Nanobody replacements at a mixed polar and hydrophobic site on a tail protein

This site on the tail protein posed a problem of mixed chemistry: its strands offered hydrophobic and aromatic side chains interspersed with polar ones, and the neighbouring loops were rich in acids. A binder had to cover the greasy parts without stranding polar groups. All structures and binding outcomes here were computed, not measured.

Target sequence: MLKKLGLVDFHKALKQNIEFFTNKRAYDFVPDGTAAPFYVIEVVDKYPEGTKVMWAEVFSVWIHAIAEEDNSKIGVYSLVEELEEALTMELELPDGFELIRQEQTGIQSLQKDESGEWHAIISYDFKIAYGFKSKI

Starting nanobody: QVQLQESGGGLVQAGGSLRLSCAASGYDLILYDMGWYRQAPGKEREFVAAIYIGGRTEYADSVKGRFTISRDNAKNTVYLQMNSLKPEDTAVYYCAAKRITRRSFDYWGQGTQVTVSS

Folding the sequences together gives this model.
Amino acid sequence: MLKKLGLVDFHKALKQNIEFFTNKRAYDFVPDGTAAPFYVIEVVDKYPEGTKVMWAEVFSVWIHAIAEEDNSKIGVYSLVEELEEALTMELELPDGFELIRQEQTGIQSLQKDESGEWHAIISYDFKIAYGFKSKI
Amino acid sequence: QVQLQESGGGLVQAGGSLRLSCAASGYDLILYDMGWYRQAPGKEREFVAAIYIGGRTEYADSVKGRFTISRDNAKNTVYLQMNSLKPEDTAVYYCAAKRITRRSFDYWGQGTQVTVSS
């Protein structure tokens, strides 16, 4: 019986990586009154992408970066750069799982919201192997 | 403030289809979870469908399999494709928006009438 990496364990690993390397909070649900800056992790898809020899899935993620109200974009640019640097570091996954591919797939939005906070949305794909297929 | 304008309502025979549109202005819809709600005369407004920022969708049981919510961020528009319409679907349909970071903000359109004749 082959065990896939669960969404809870994946989210936890990604959250721990972002918080450790950026020194900012990363939420799945933002508490009322939370002060910027912070990140929000949104897992938007999970799909199979194995090979003839490998069991693997891709986790597609949108990461929100929320910067303090500012007349310039420098704060949100810094949050995006810090996130990008953090995500050059390998996620710490439970035994039996291996990160095969980690890549930014785009910046979906970067704009000031109605509260005056800058809000960027950055997309990433994480391909994670959970086993290898027998050659028979 | 984000401003929402619904269109595409009208009269349709049972079994027919309509596509509702919700055009947004002021801010890009990519910042919002979007939803459709409806209100029949003498009833409370009820949830129909939602599309979350990342693309996940949710439907009321009464419309699941018949209605499809979608968004086109380039056109700043959310759609509700309504198939296999029933007289019970007759209502004013409202578009709504909610920010991921602001729990208390709900923005509503003016509504569009959908009438399904038997």
């Amino acid at each position: 019986m082959l065990k896939k990496l669960g969404l809870v364990d994946f989210h936890k690993a990604l959250k721990q990586n972002i918080e450790f390397f950026t020194n900012k909070r990363a939420y799945d649900f933002v508490p009322d009154g939370t002060a910027a800056p912070f990140y929000v992790i949104e897992v938007v898809d999970k799909y199979p992408e194995g090979t003839k020899v490998m069991w693997a899935e891709v986790f597609s993620v949108w990461i929100h970066a929320i910067a303090e109200e500012d007349n310039s974009k420098i704060g949100v640019y810094s949050l995006v750069e810090e996130l990008e640097e953090a995500l050059t570091m390998e996620l710490e996954l439970p035994d039996g799982f291996e990160l095969i591919r980690q890549e930014q797939t785009g910046i979906q939005s970067l704009q000031k919201d109605e509260s005056g906070e800058w809000h960027a949305i950055i997309s990433y794909d994480f391909k994670i192997a959970y086993g290898f297929k027998s050659k028979i | 403030q984000v401003q929402l304008q619904e269109s595409g309502g009208g009269l349709v025979q049972a079994g027919g289809s309509l596509r509702l549109s919700c055009a947004a202005s002021g801010y890009d819809l990519i910042l919002y979870d979007m939803g459709w709600y409806r209100q029949a005369p003498g009833k409370e407004r009820e949830f129909v469908a939602a599309i979350y920022i990342g693309g996940r969708t949710e439907y009321a049981d009464s419309v699941k399999g018949r209605f499809t919510i979608s968004r086109d961020n380039a056109k700043n528009t959310v759609y509700l494709q309504m198939n296999s319409l029933k007289p019970e679907d007759t209502a004013v349909y409202y578009c709504a928006a909610k920010r991921i970071t602001r729990r208390s903000f709900d923005y509503w359109g003016q509504g569009t009438q959908v009438t399904v004749s038997s």

Numbering is sequential along each chain, with no antibody scheme. At the start, the binder's CDR1 lay along target Q111 to E114, CDR2 met W62 and H64, and CDR3 combined packing on V40, F38 and I66 with salt bridges to acidic residues. Each design was made from, and compared with, the best so far, the incumbent.

Carrying Y to N at position 27 and E to D at position 58, the binder was predicted to bind better than the start. In CDR1, Y27 had packed on target D113 and E114, whereas N27 donated a hydrogen bond to E114. Position 58 in CDR2 had no steady contact either way. An amide suits an acidic neighbour, but neither replacement was tested alone. Both were carried forward.

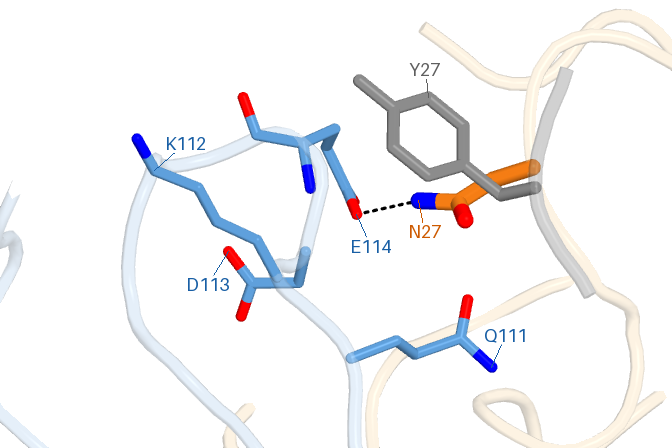
Y to N at binder position 27, with the old side chain gray, the new one orange, and target Q111 to E114 blue. The close-ups each come from a single predicted structure, whose polar contacts are dashed; a bond that most other predictions lack is treated as absent in the text.

In silico, the variant with D to T at position 28 and I to Y at position 53 fell far below the incumbent in affinity. Binder D28 in CDR1 had hydrogen-bonded to target Q111, and I53 in CDR2 had packed on H64. The variant could not be placed reliably, leaving the blame unassigned.

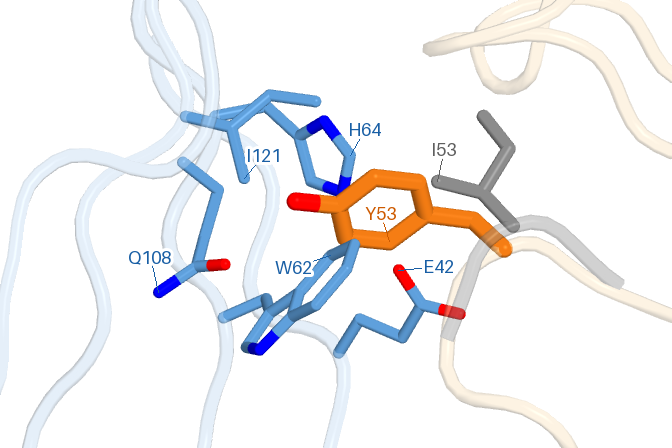
I to Y at binder position 53, laid onto the earlier pose, near target E42, W62 and H64.

The next replacement was I to P at position 100, in CDR3, and predicted binding improved. In the incumbent, I100 had only grazed target V30 and V40; P100 packed on V30 and I66. Elsewhere, binder Q1 gained packing on target E114, I53 on V40, and R71 formed a salt bridge with E42, while R103 stopped packing on target D32. Proline restricts the backbone and may have held the loop in a useful shape. This became the incumbent.

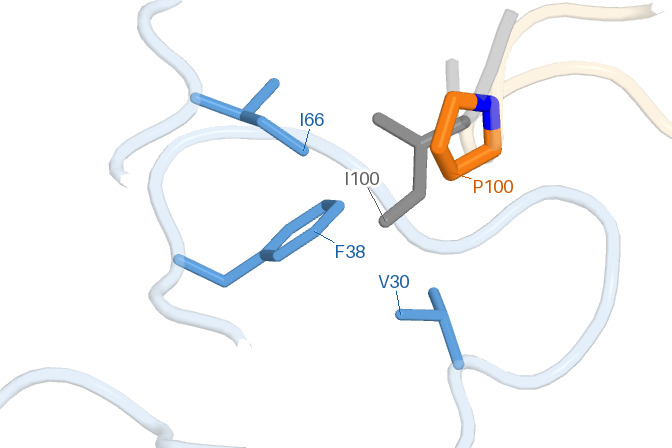
I to P at binder position 100, with the old binder laid onto the new pose, near target V30, F38 and I66.

With L to S at position 31 and G to N at position 55, the binder was a far weaker predicted hit than the incumbent. L31 in CDR1 had packed on target Q111 and H119, and G55 in CDR2 had just brushed E42. No dependable pose emerged. Lost hydrophobic cover and lost glycine flexibility were both possible causes.

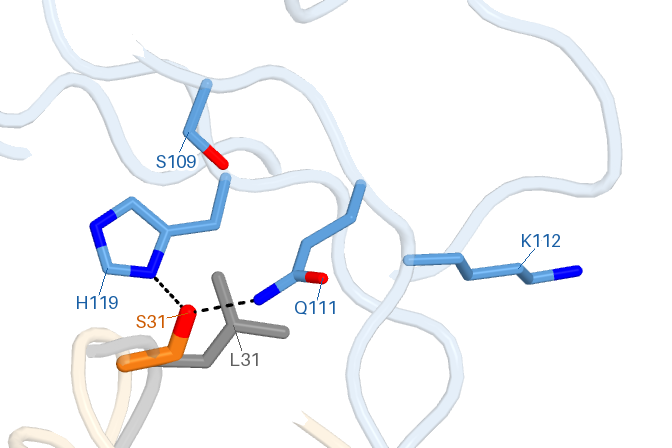
L to S at binder position 31, near target S109, Q111 and H119.

On the prediction, I to L at position 30 with P to S at position 100 left binding about the same. Binder L30 in CDR1 packed on target I121 as I30 had. S100 kept the contact with target V30 but not I66, and the bridge from binder R71 to E42 disappeared. Proline and that bridge thus seemed dispensable, at least alongside L30. The incumbent stayed.

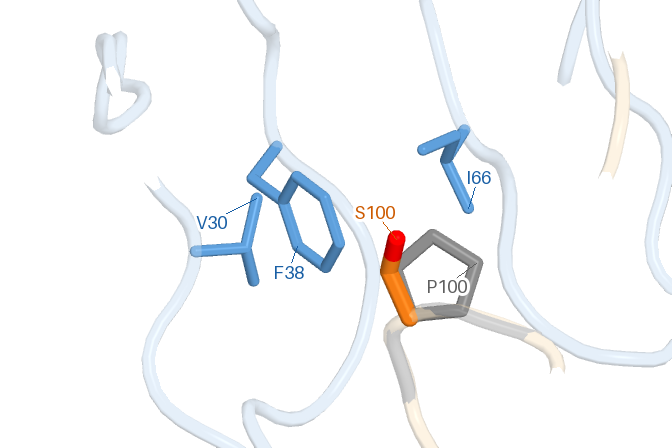
P to S at binder position 100, near target V30, F38 and I66.

Against the target, the variant with D to K at position 28 was predicted to perform far worse than the incumbent. The binder's aspartate had accepted a hydrogen bond from target Q111, which a long, positive lysine side chain cannot do. The pose became uncertain, but the result suggested that a particular local partner mattered more here than the site's overall acidity.

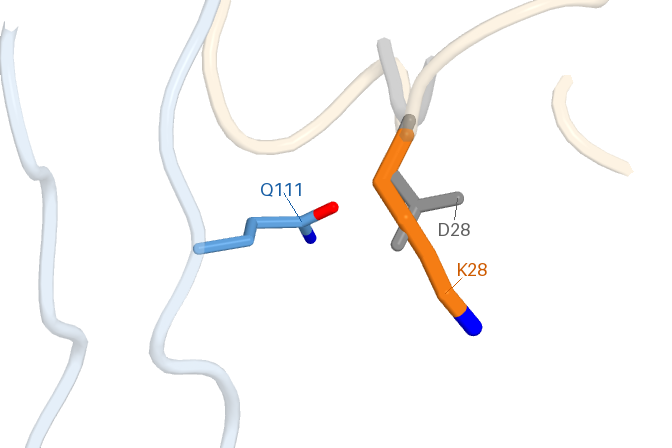
D to K at binder position 28, laid onto the earlier pose, beside target Q111.

Carrying P to L at position 100 and T to N at position 101, the binder was severely impaired in predicted binding. L100 added target F38 to the packing on V30 and I66. T101 had packed on F38 and hydrogen-bonded to E117; N101 instead bonded to the backbone of G33 and T34. Salt bridges from binder R71 to target E42, K98 to D32 and R99 to E117 were lost. CDR3 had probably shifted, though either replacement could have caused that.

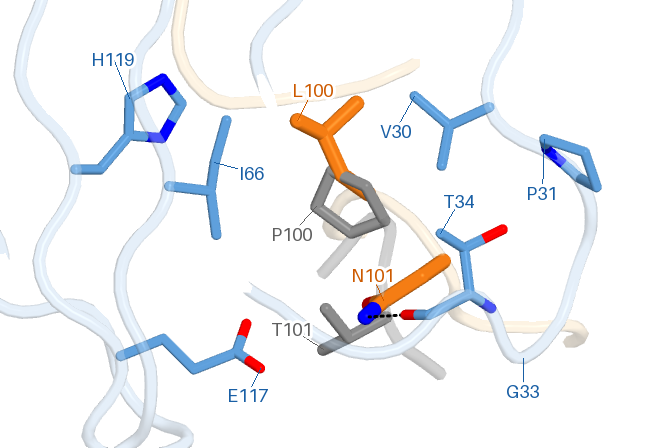
P to L at binder position 100 and T to N at 101, near target V30, G33, T34, I66 and E117.

Modelled affinity for the variant with I to F at position 53 dropped far below the incumbent's. Binder I53 had packed on target V40 and H64, and the variant had no trustworthy pose. A rigid ring was probably too bulky for this spot, which would also fit the earlier design containing tyrosine there.

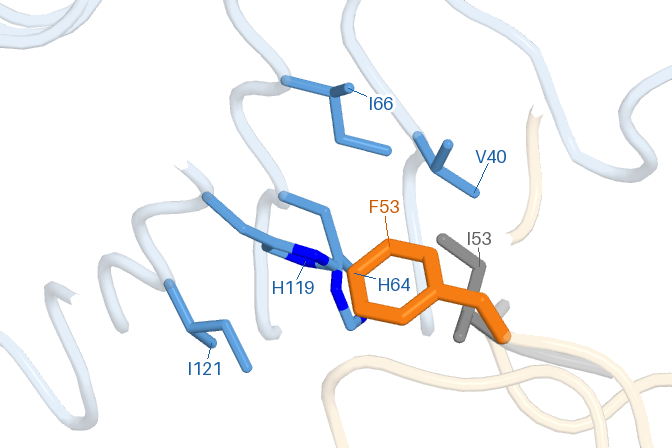
I to F at binder position 53, laid onto the earlier pose, near target V40, H64 and I66.

The binder was then changed by T to F at position 101, and a large predicted loss of binding followed. Threonine had fitted against target F38 and offered its hydroxyl to E117. Phenylalanine removed the hydroxyl and added much bulk, either of which might have mattered, and no convincing complex was obtained.

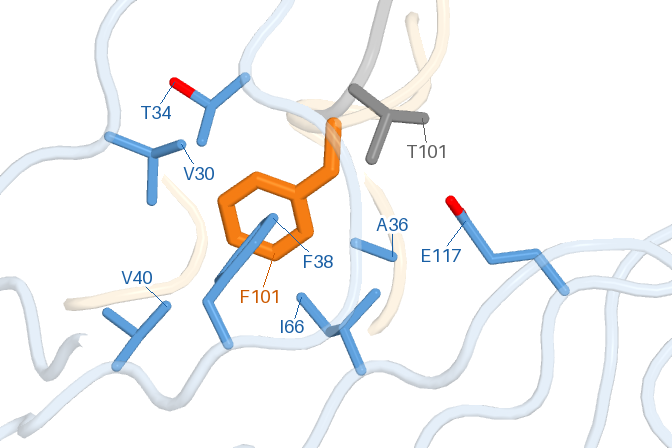
T to F at binder position 101, laid onto the earlier pose, near target T34, F38 and E117.

The binder with G to E at position 55 was a weaker predicted hit than the incumbent. Where glycine had scarcely reached target E42, E55 packed against it. Binder R71 lost its bridge to E42, and Q1 its contact with E114. Setting one carboxylate against another plausibly cost binding, although the backbone may also have preferred glycine.

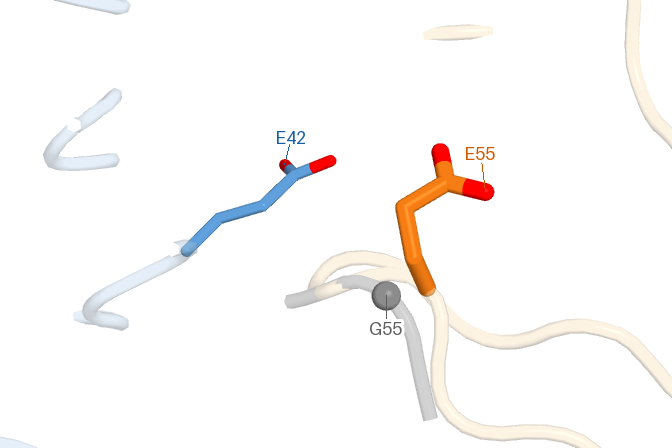
G to E at binder position 55, beside target E42.

By the prediction, T to A at position 101 made no real difference to binding. A101 gave up target F38 and E117, packed on T34 and made a backbone hydrogen bond to G33, a bond binder R102 lost. R102 bridged to target E117 instead, and binder I30 reached W62, while K98 lost target D32 and P100 lost V30. The hydroxyl therefore seemed optional, making size the likelier trouble with phenylalanine. The incumbent kept T101.

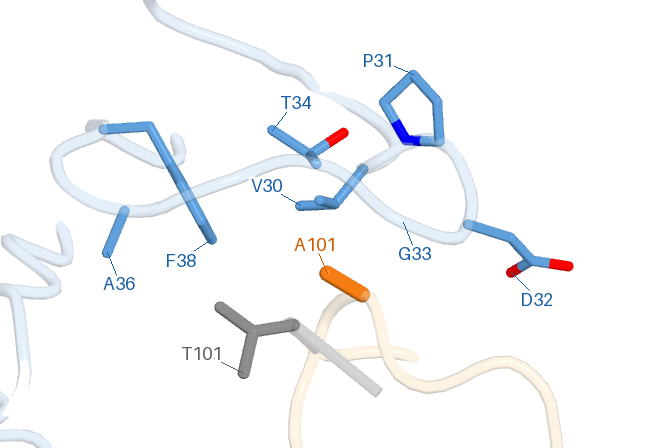
T to A at binder position 101, near target G33, T34 and F38.

The variant with G to N at position 54 and R to K at position 103 was expected to perform worse than the incumbent. G54 in CDR2 had lightly touched target D28, V40 to E42 and H64; N54 hydrogen-bonded to the target's D28. In CDR3, K103 packed on target D32, which R103 had only skimmed, while P100 lost V30. The added contacts did not explain the decline, and neither replacement was isolated.

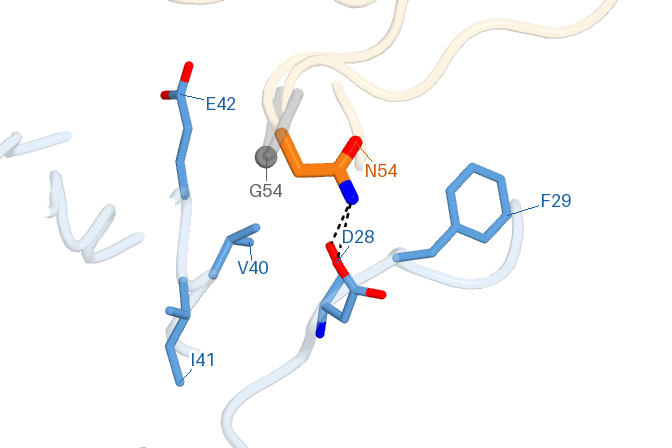
G to N at binder position 54, near target D28, F29 and E42.

Carrying L to N at position 31 and R to L at position 99, the binder was greatly weakened in predicted binding. Besides L31's packing on target Q111 and H119, this put at stake the CDR3 arginine's salt bridges to D113 and E117 and its hydrogen bond to H119. Leucine could supply none of those polar bonds. With paired replacements and no reliable pose, the costs could not be separated.

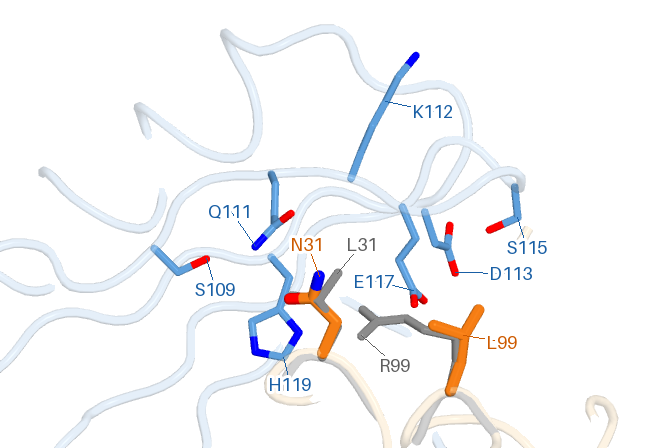
L to N at binder position 31 and R to L at 99, laid onto the earlier pose, near target Q111, D113, E117 and H119.

Computed affinity for the variant with Y to T at position 52 declined relative to the incumbent. Both residues packed from CDR2 on target F29. Binder V2 gained a backbone hydrogen bond to E114, and P100 lost target V30. Threonine presumably covered the F29 ring less well than another aromatic ring did.

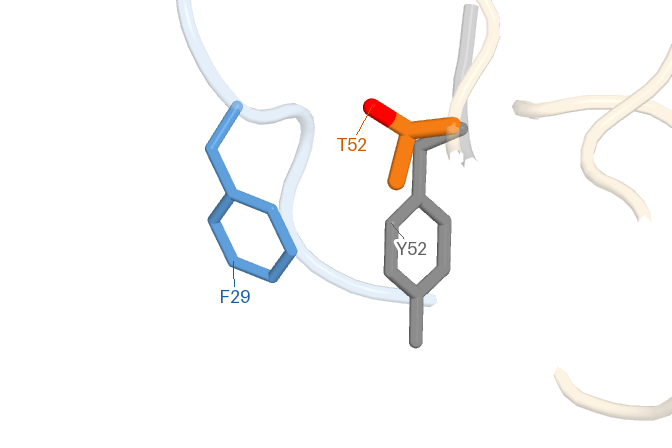
Y to T at binder position 52, beside target F29.

The binder was changed by L to F at position 31, and predicted binding suffered heavily. F31 retained target Q111 and H119 and also reached S109 and I121, but binder P100 lost target V30 and R102 lost its backbone bond to G33. Those same losses had been tolerated with A101, so poor accommodation of the ring seemed the better explanation.

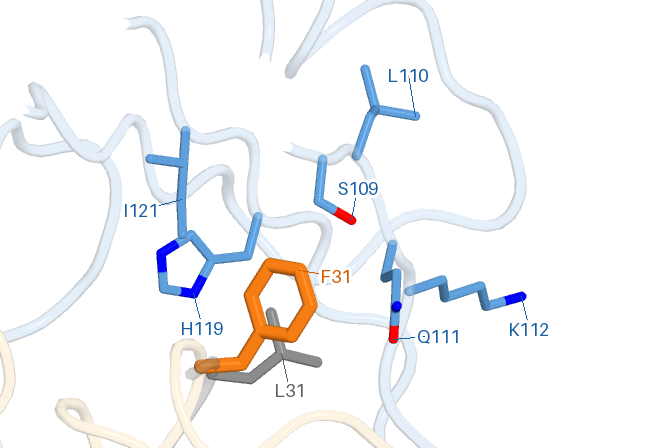
L to F at binder position 31, near target S109, Q111, H119 and I121.

The binder with L to I at position 31 was a stronger predicted hit than the incumbent. Isoleucine packed on the same target residues, Q111 and H119, while binder N27 and the backbone of binder D28 gained hydrogen bonds to Q111. Moving the branch nearer the backbone, at unchanged size, may have seated CDR1 better against that strand. This design became the incumbent.

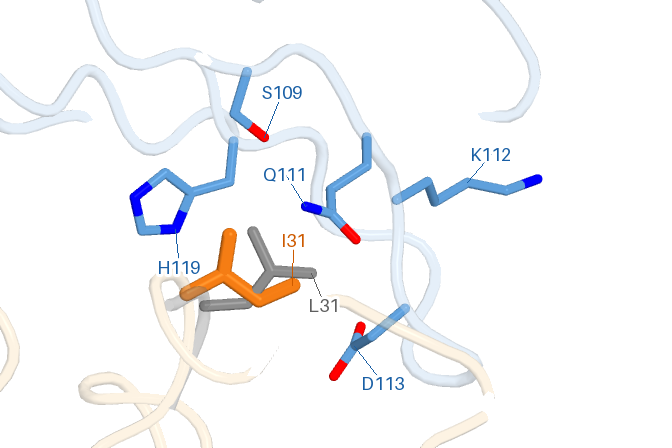
L to I at binder position 31, near target Q111, K112 and H119.

On the prediction, I to W at position 53 with G to P at position 55 made binding much weaker. Binder I53 had packed on target V40 and H64 and made a backbone hydrogen bond to H64, with G55 lying lightly against E42. The variant's placement was unreliable. Tryptophan fitted the pattern of aromatic rings faring badly at 53, but proline could also have distorted CDR2.

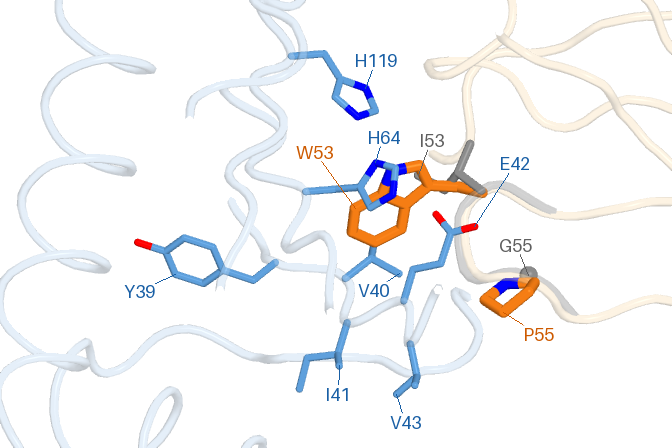
I to W at binder position 53 and G to P at 55, laid onto the earlier pose, near target V40, E42 and H64.

Against the target, the variant with I to Y at position 31 performed far worse than the incumbent in the modelling. Y31 kept target Q111 and H119, added I121 and hydrogen-bonded to S109. However, binder N27 lost its bond to the K112 backbone, and binder D28 lost its bonds to Q111. As with phenylalanine, the ring touched more but apparently disturbed the surrounding fit.

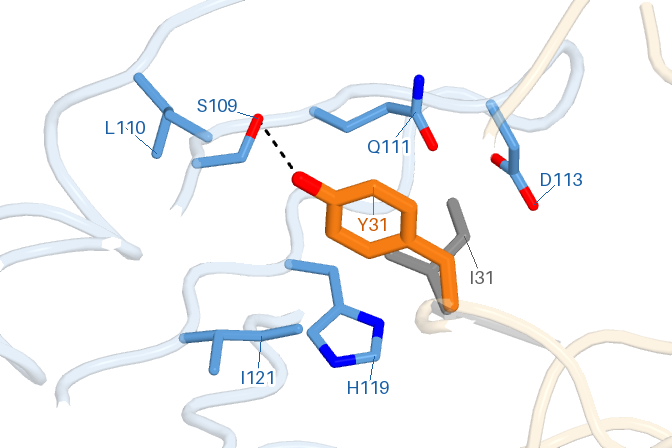
I to Y at binder position 31, near target S109, Q111, H119 and I121.

The best design overall carried N27, I31, D58 and P100. It was predicted to bind far better than the start, and its modelled interface was confident.

Final sequence: QVQLQESGGGLVQAGGSLRLSCAASGNDLIIYDMGWYRQAPGKEREFVAAIYIGGRTDYADSVKGRFTISRDNAKNTVYLQMNSLKPEDTAVYYCAAKRPTRRSFDYWGQGTQVTVSS

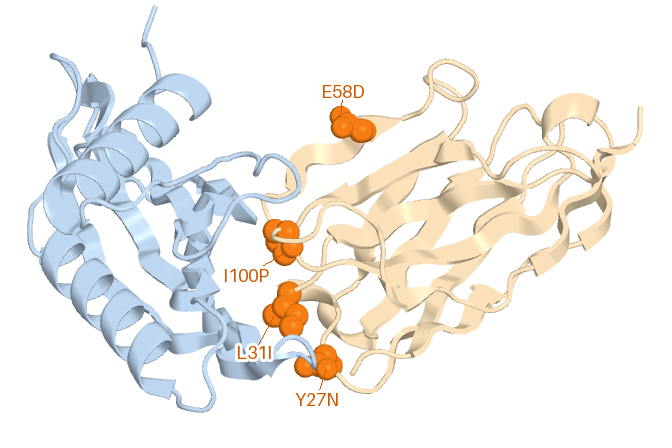
The final complex, with the target pale blue, the binder pale orange and the side chains differing from the start as orange spheres.

For this target, the predictions favored a close fit over extra bulk. In the binder's CDR1, they favored isoleucine at 31 against target Q111 and H119, an aliphatic residue at 30 against I121, and aspartate at 28 bonding to Q111. Asparagine at 27 joined that network, although it was only tested together with D58. In CDR2, they favored tyrosine at 52 on target F29, isoleucine at 53 on V40 and H64, and leaving the glycines at 54 and 55, though only 55 was changed alone.

In CDR3, the predictions favored compact residues: proline at 100 near target V30, with serine tolerated alongside L30, and threonine or alanine at 101. Binder K98, R99 and R102 paired with the target's acids in the final model, though none was tested individually. The replacements to avoid, on these predictions, were aromatic rings at binder positions 31, 53 and 101, lysine at 28, and an acid at 55 facing target E42.